# Mutating a minibinder against a bacterial cupredoxin

The target was a copper-binding protein of the cupredoxin family, from Pseudomonadota: MIPMRFTPLKARLRTASFALIAGLGLALAGQAAGAPGAVQVTIKDFDFQPMAVSVPVGGSVTWKNLDGEPHTVTSTDGSFRSAALDEDDTYTFKFSKPGVYSYICTIHPKMRATITVK

The starting binder was a helical protein of 94 residues: ERRRRRRLSREEAERFVRALRRLVRRRPGDPELRRKLFKLAERYVPEGERRPEDQRLYFRSLFRLFERFAGDGRDEEVEEIRRAFRRLFELLAQ

A model of the two together, with the target as the first chain:
Amino acid sequence: MIPMRFTPLKARLRTASFALIAGLGLALAGQAAGAPGAVQVTIKDFDFQPMAVSVPVGGSVTWKNLDGEPHTVTSTDGSFRSAALDEDDTYTFKFSKPGVYSYICTIHPKMRATITVK
Amino acid sequence: ERRRRRRLSREEAERFVRALRRLVRRRPGDPELRRKLFKLAERYVPEGERRPEDQRLYFRSLFRLFERFAGDGRDEEVEEIRRAFRRLFELLAQ
Repeated sequence: MIPMRFTPLKARLRTASFALIAGLGLALAGQAAGAPGAVQVTIKDFDFQPMAVSVPVGGSVTWKNLDGEPHTVTSTDGSFRSAALDEDDTYTFKFSKPGVYSYICTIHPKMRATITVK
Repeated sequence: ERRRRRRLSREEAERFVRALRRLVRRRPGDPELRRKLFKLAERYVPEGERRPEDQRLYFRSLFRLFERFAGDGRDEEVEEIRRAFRRLFELLAQ
């Protein structure tokens, strides 16, 4: 029977697939919050996640509420205050001054977190 | 009586939250809703440490979770908690 020339080609495709999968996985894991100067905070299970984040001066933070309960994002120094955020609502604030900003949910004041702007 | 509505005292609110937790601990129900109810009850703060609008939202959220947990329950304990919520909302509406 004629030699099986086509068998090695299938093996090469499998090897190339490993490289493509790795590259694709990196791109999909590129994170919605990966943009320079933009950070996301998730409000989930009555907490801010993460509880401490940093942005550069001019950077933004976006909060998204994943709880079915409403939450607010309210700085202790009065620099920013959201309306009540229902499920899937977002709030974005751009920080123009360096410093450490403490904030709470005013509905659940034991929910505390910080933003460091430098 | 109807001309002077008393405010919700700290002791009354704390007693109410404790009674709610006792019922939720003992009663069969969705374990995820029970966990959320306990976690939300831990977020209670005394009157004056929260804006009136935010206090209404807190108790409204607690009520909505309790109703989902209690479902169609009509036993005396559940109805007592429902009556306490209605009274609470009347006081908070002032």

The site consisted mostly of target loops. Phe46, Ile107, His108 and Pro109 offered packing surfaces, accompanied by acidic Asp45, Asp47 and Glu69. The binder met them with helices 2 and 3 and their connecting loop.

Every structure and every verdict on binding here was computed, not measured. All mutations were in the binder, and each design was built from and compared with the best design so far.

## Design 1

Think of Arg35Phe, Lys36Asn, Leu40Ala and Arg51Glu together as a predicted downgrade to binding. On helix 2, Leu40 had rested against target Phe46 and His108, while Lys36 grazed Phe46. The variant could not be placed reliably on the target, leaving the responsible mutation unknown.

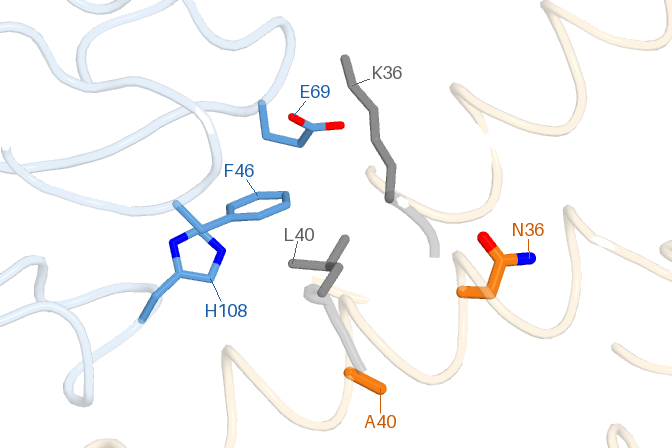
Leu40Ala and Lys36Asn overlaid on the earlier pose, with old side chains gray, new ones orange, and target Phe46, Glu69 and His108 blue. Here and below, any dashes link polar atoms that lie close in one sampled model; a bond that most other predictions lack is treated as absent in the text.

## Design 2

Predicted affinity for the Gly73Ser variant stayed about the same. Neither loop residue made a lasting target contact. Some contacts elsewhere disappeared, including binder Arg43's hydrogen bond to the target backbone, at no evident cost. The starting design was retained.

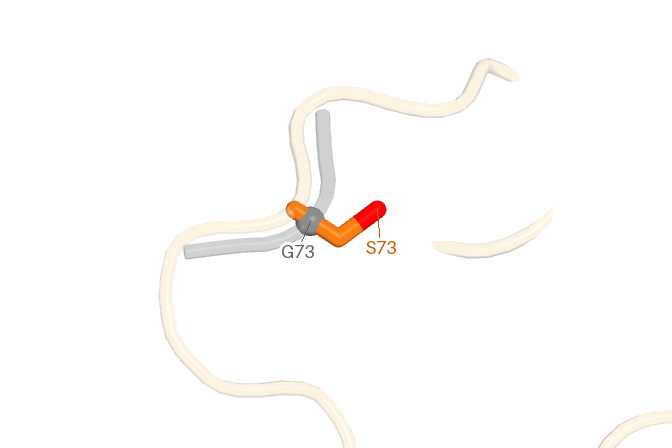
Gly73Ser, with the old binder overlaid on the new pose and no target residue nearby.

## Design 3

Arg43Lys, Tyr44Gln, Arg50Leu and Asp54Lys were flagged for a predicted affinity loss. Binder Arg50 had hydrogen-bonded to the backbone of target Ile107, and binder Asp54 to target Thr106. Disturbing these bonds may have hurt, but no dependable pose emerged to show it.

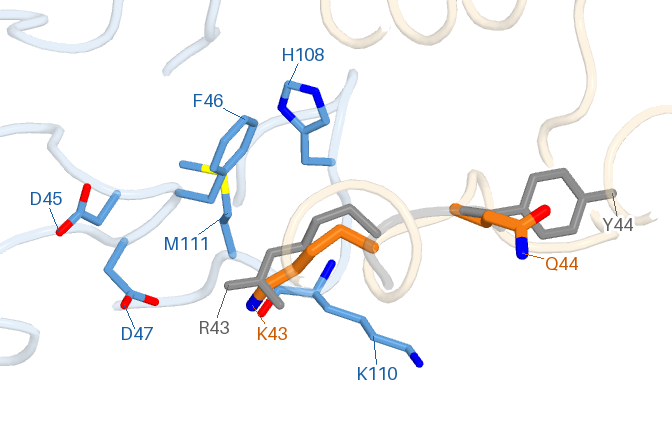
Arg43Lys and Tyr44Gln beside target Phe46, Asp47 and His108.

## Design 4

Once Leu40Tyr, Arg43Asp, Asp54Ser and Tyr58Glu were made, the binder was expected to grip more loosely. Its placement became uncertain. Arg43 had formed a salt bridge with target Asp47, so an aspartate there might have been repelled, although all four mutations altered interface residues.

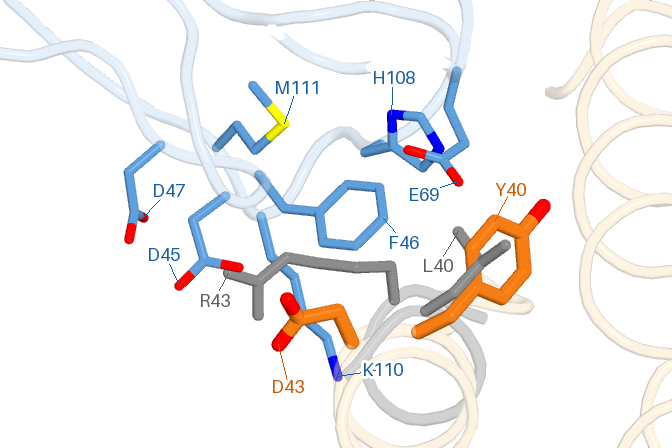
Arg43Asp and Leu40Tyr overlaid on the earlier pose, near target Phe46, Asp47 and His108.

## Design 5

Arg35Lys, Arg51Phe, Asp54Met and Leu65Lys amounted to a predicted downgrade. No convincing complex was found. On helix 3, Leu65 had touched target Glu69, and methionine was poorly suited to replace Asp54's hydrogen bond to target Thr106; either change could have contributed.

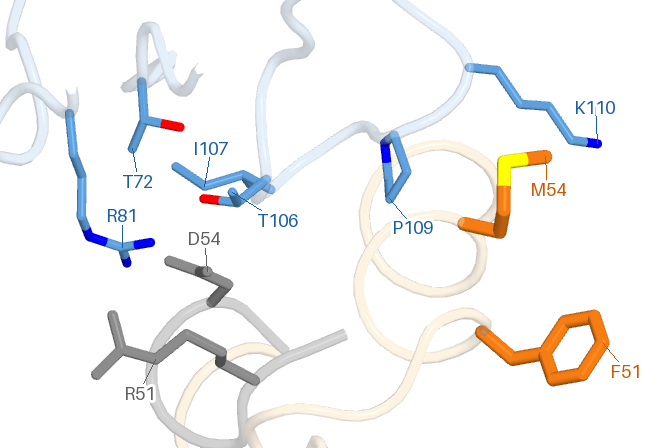
Asp54Met and Arg51Phe overlaid on the earlier pose, near target Arg81, Thr106 and Ile107.

## Design 6

Predicted affinity for the variant with Leu40Met, Arg43Glu, Leu57Arg and Tyr58Leu went down. Leu57 had lain against target Pro70 and Ile107, a nonpolar setting that probably suited arginine poorly. With several changes and no trustworthy pose, the cause remained open.

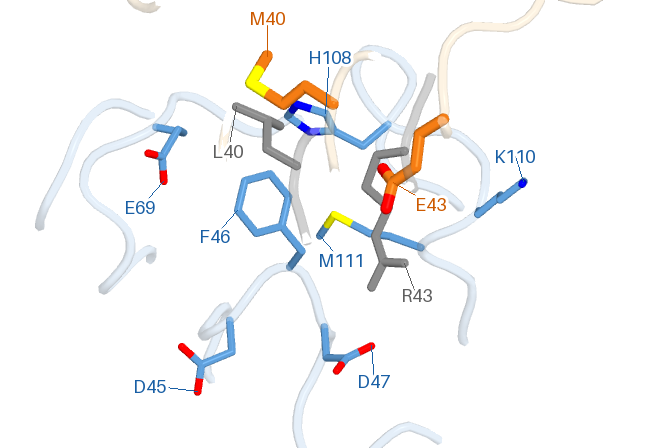
Arg43Glu and Leu40Met beside target Phe46, Asp47 and His108.

## Design 7

Lys39Glu was flagged for a predicted loss of affinity. This helix 2 lysine had formed salt bridges with target Asp45 and Asp47, hydrogen-bonded to the Asp45 backbone and leaned on Phe46. The variant had no reliable pose, plausibly because reversing the charge turned attraction into repulsion.

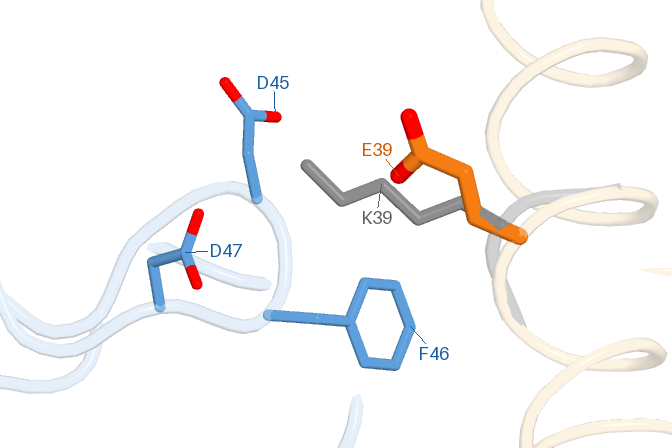
Lys39Glu beside target Asp45, Phe46 and Asp47.

## Design 8

With Tyr58Phe, the binder was expected to grip about as tightly as before. Both rings reached from helix 3 to target His108, suggesting that the hydroxyl added little. The starting sequence remained the best design so far.

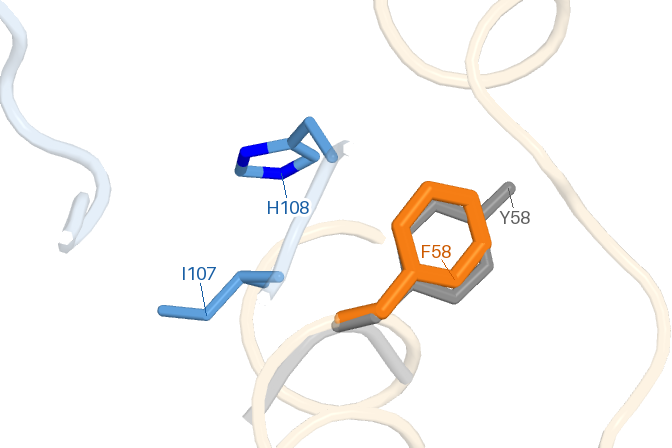
Tyr58Phe beside target Ile107 and His108.

## Design 9

Think of Arg43Leu as a large predicted upgrade, which was carried forward. On helix 2, arginine had paired with target Asp47, hydrogen-bonded to the Phe46 backbone and touched His108. Leucine gave up the polar bonds and nestled against target Phe46, His108 and Lys110. Elsewhere, binder Lys36 gained a salt bridge with target Glu69, while binder Lys39 and Leu40 lost some packing.

The spot apparently preferred a nonpolar side chain. Charged groups must shed water to enter an interface, and a salt bridge does not always repay that cost.

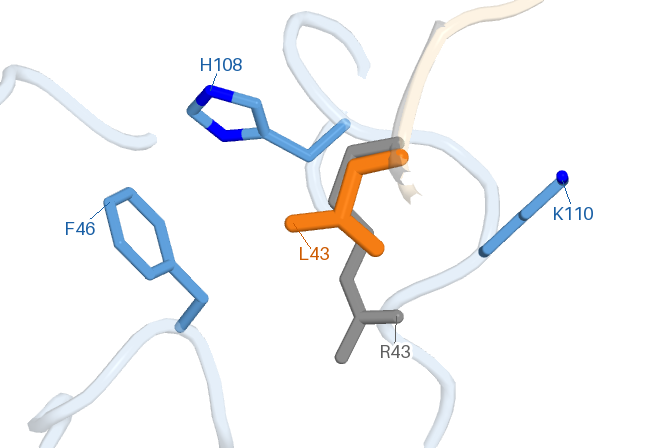
Arg43Leu near target Phe46, His108 and Lys110, with the old binder overlaid on the new pose.

## Design 10

Predicted affinity for the Phe63Trp variant was essentially unchanged. On helix 3, phenylalanine had contacted target Met4 and Phe6, whereas tryptophan only brushed target Ile2. Those N-terminal contacts seemed dispensable, and the mutation was not kept.

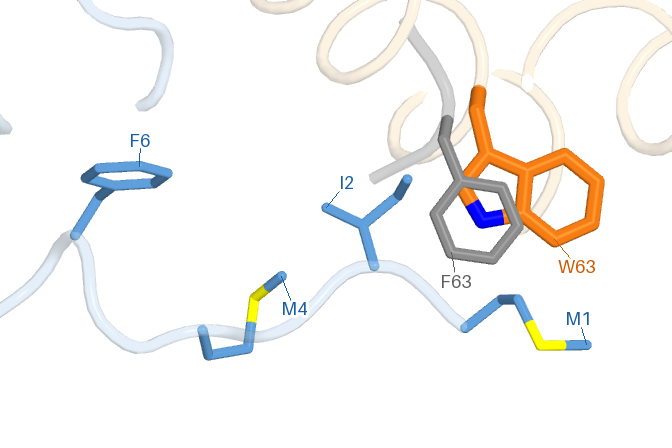
Phe63Trp beside target Ile2, Met4 and Phe6.

## Design 11

Glu42Asp was flagged for a predicted affinity gain and joined the best design so far. Both versions of this helix 2 residue hydrogen-bonded to target Lys110 through their own backbone, so the contacts did not explain the improvement.

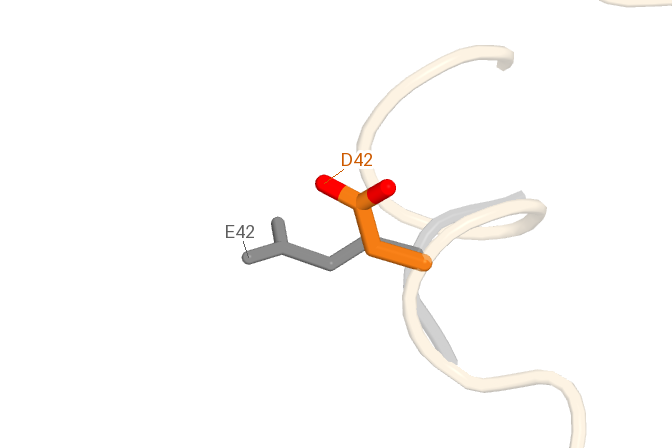
Glu42Asp, with no target residue close enough to be drawn.

## Design 12

Once Asp54Tyr was made, the modelled grip became far looser. Aspartate had hydrogen-bonded to target Thr106 and fitted against both Thr106 and Ile107. Tyrosine kept only the packing with Thr106, suggesting that this helix 3 position needed a compact hydrogen-bond acceptor.

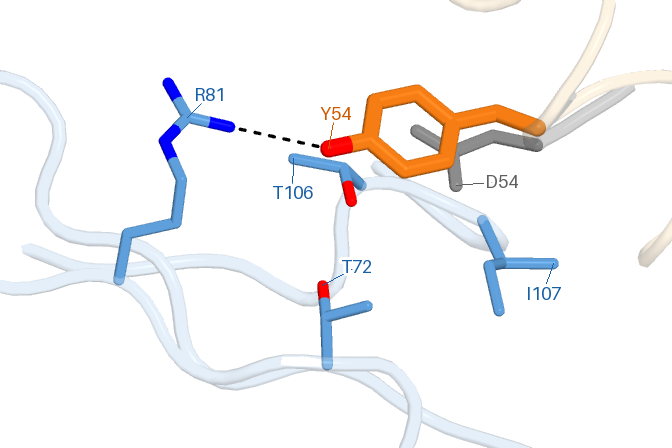
Asp54Tyr beside target Arg81, Thr106 and Ile107.

## Design 13

Phe16Leu, Leu40Ala, Tyr58Phe and Phe63Tyr together were a predicted upgrade, and all were kept. Ala40 still touched target Phe46, Phe58 added target Ile107 to its His108 contact, and binder Ser61 reached target Pro70. Positions 16 and 63 had no persistent contact on either side of this comparison.

Closer packing may have helped, but no single mutation could be credited. Tyr58Phe alone had been neutral, and Leu40Ala had appeared in an unfavorable combination.

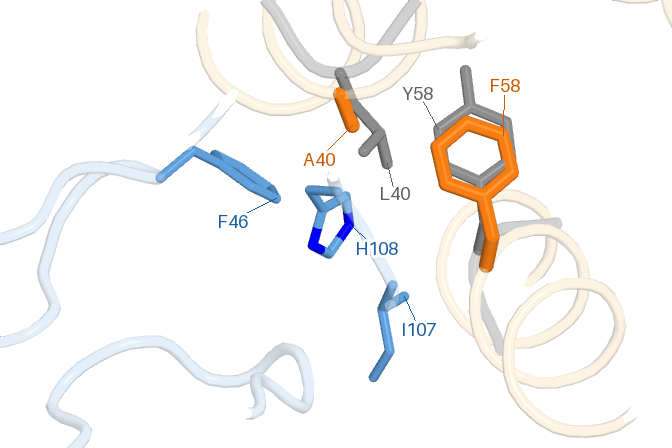
Tyr58Phe and Leu40Ala beside target Phe46, Ile107 and His108.

## Design 14

Predicted affinity for the Asp42Glu reversal held about level, so Asp42 stayed. The backbone hydrogen bond to target Lys110 persisted. Aspartate's earlier advantage perhaps depended on the surrounding sequence.

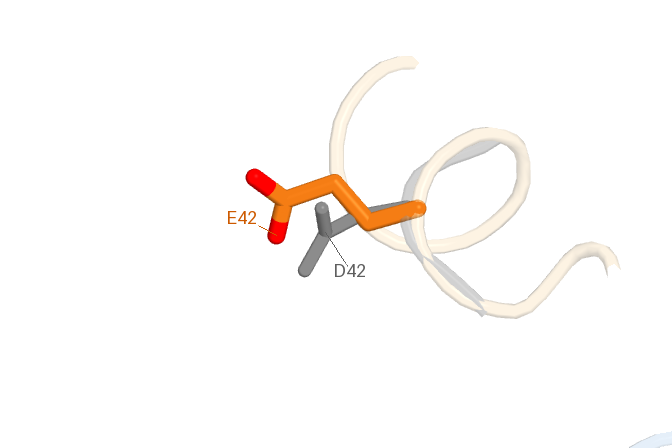
Asp42Glu, with no target residue close enough to be drawn.

## Design 15

Ala40Thr was flagged for a large predicted affinity loss. Alanine had sat against target Phe46, but threonine scarcely met it. Size alone was an unlikely cause, since leucine had been accommodated earlier. Threonine's hydroxyl, or its branching next to the helix backbone, may have spoiled the fit.

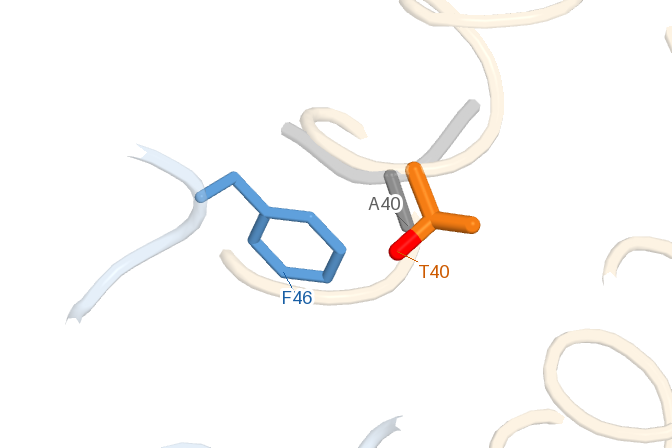
Ala40Thr beside target Phe46.

## Design 16

With Arg27Phe, Val45Asp, Arg51Glu and Phe89Leu, the binder was expected to hold more loosely. In the connecting loop, Val45 had contacted target Pro109 and Lys110; aspartate lost the proline, a possible source of the decline. Arg51Glu removed a positive charge near target Arg81 but gained no stable contact. Positions 27 and 89 stayed out of the interface.

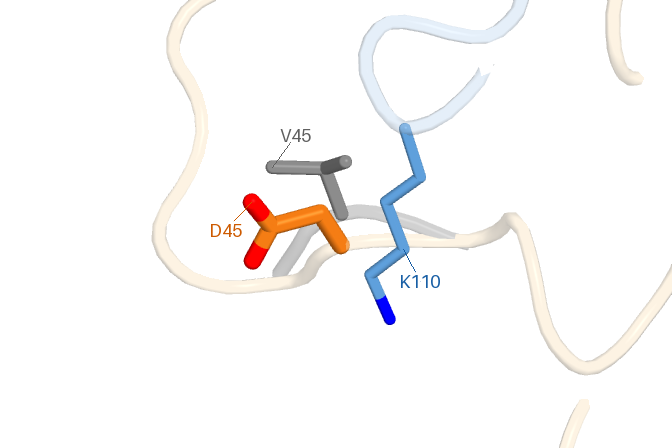
Val45Asp near target Lys110, with the old binder overlaid on the new pose.

## Design 17

Think of Leu43Met as neutral for predicted binding. Methionine preserved the contacts with target Phe46, His108 and Lys110 and added Met111, while binder Lys36 gained a salt bridge with target Asp67. Either nonpolar side chain seemed sufficient, with no clear return on the extra contacts. Leu43 was retained.

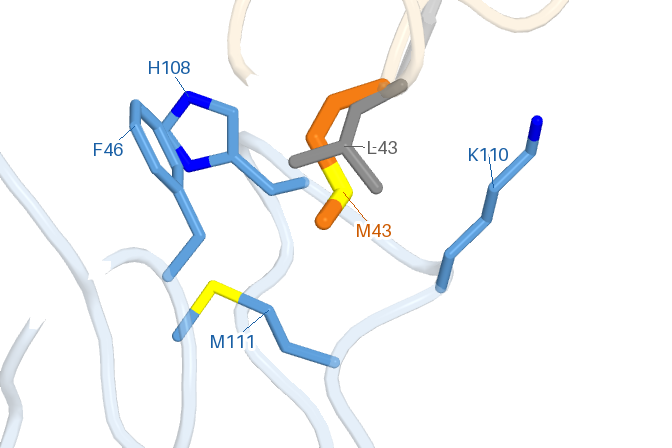
Leu43Met near target Phe46, His108, Lys110 and Met111, with the old binder overlaid on the new pose.

## Design 18

Predicted affinity for the variant with Arg35Tyr, Asp42Gln, Phe58Tyr and Arg64Thr fell sharply. Binder Arg35 had by then formed a salt bridge with target Asp45, which tyrosine could not supply, and Phe58 had touched target Ile107 and His108. Either change might have mattered, but the new pose was too uncertain to tell.

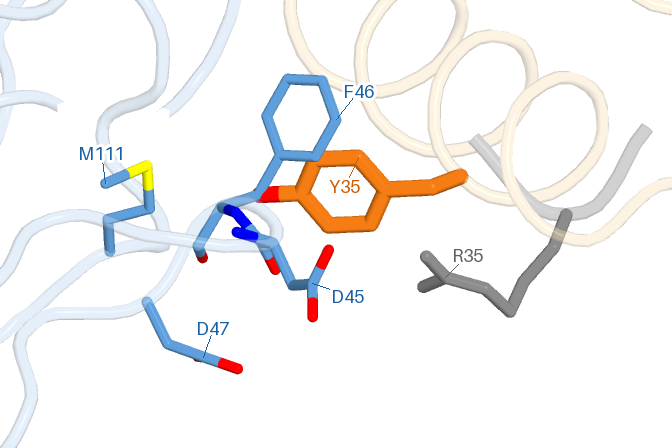
Arg35Tyr overlaid on the earlier pose, near target Asp45, Phe46 and Asp47.

## The final design and its lessons

The best design overall was design 13: ERRRRRRLSREEAERLVRALRRLVRRRPGDPELRRKLFKAADLYVPEGERRPEDQRLFFRSLYRLFERFAGDGRDEEVEEIRRAFRRLFELLAQ

It carried Phe16Leu, Leu40Ala, Glu42Asp, Arg43Leu, Tyr58Phe and Phe63Tyr. Its interface was modelled with confidence, and its predicted binding was far better than that of the starting design.

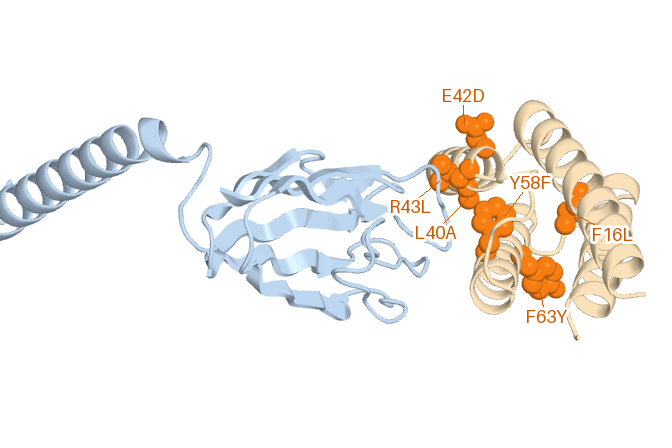
The final complex, with the target pale blue, the binder pale orange and side chains that differ from the start as orange spheres.

The predictions favored a nonpolar center on the binder: leucine or methionine at position 43 against target Phe46, His108 and Lys110, alanine at 40 against Phe46, and an aromatic ring at 58 against His108. Binder Val45 and Leu57 extended this surface to target Pro109 and Ile107, although neither was tested alone.

Around that center, they favored lysine at binder position 39, facing target Asp45 and Asp47, and aspartate at 54, bonding to target Thr106. Binder Arg35 and Lys36 supplied further salt bridges to the target's acidic residues. The clearest things to avoid were a negative charge at 39, threonine at 40, arginine in place of the nonpolar residue at 43, and a bulky ring at 54.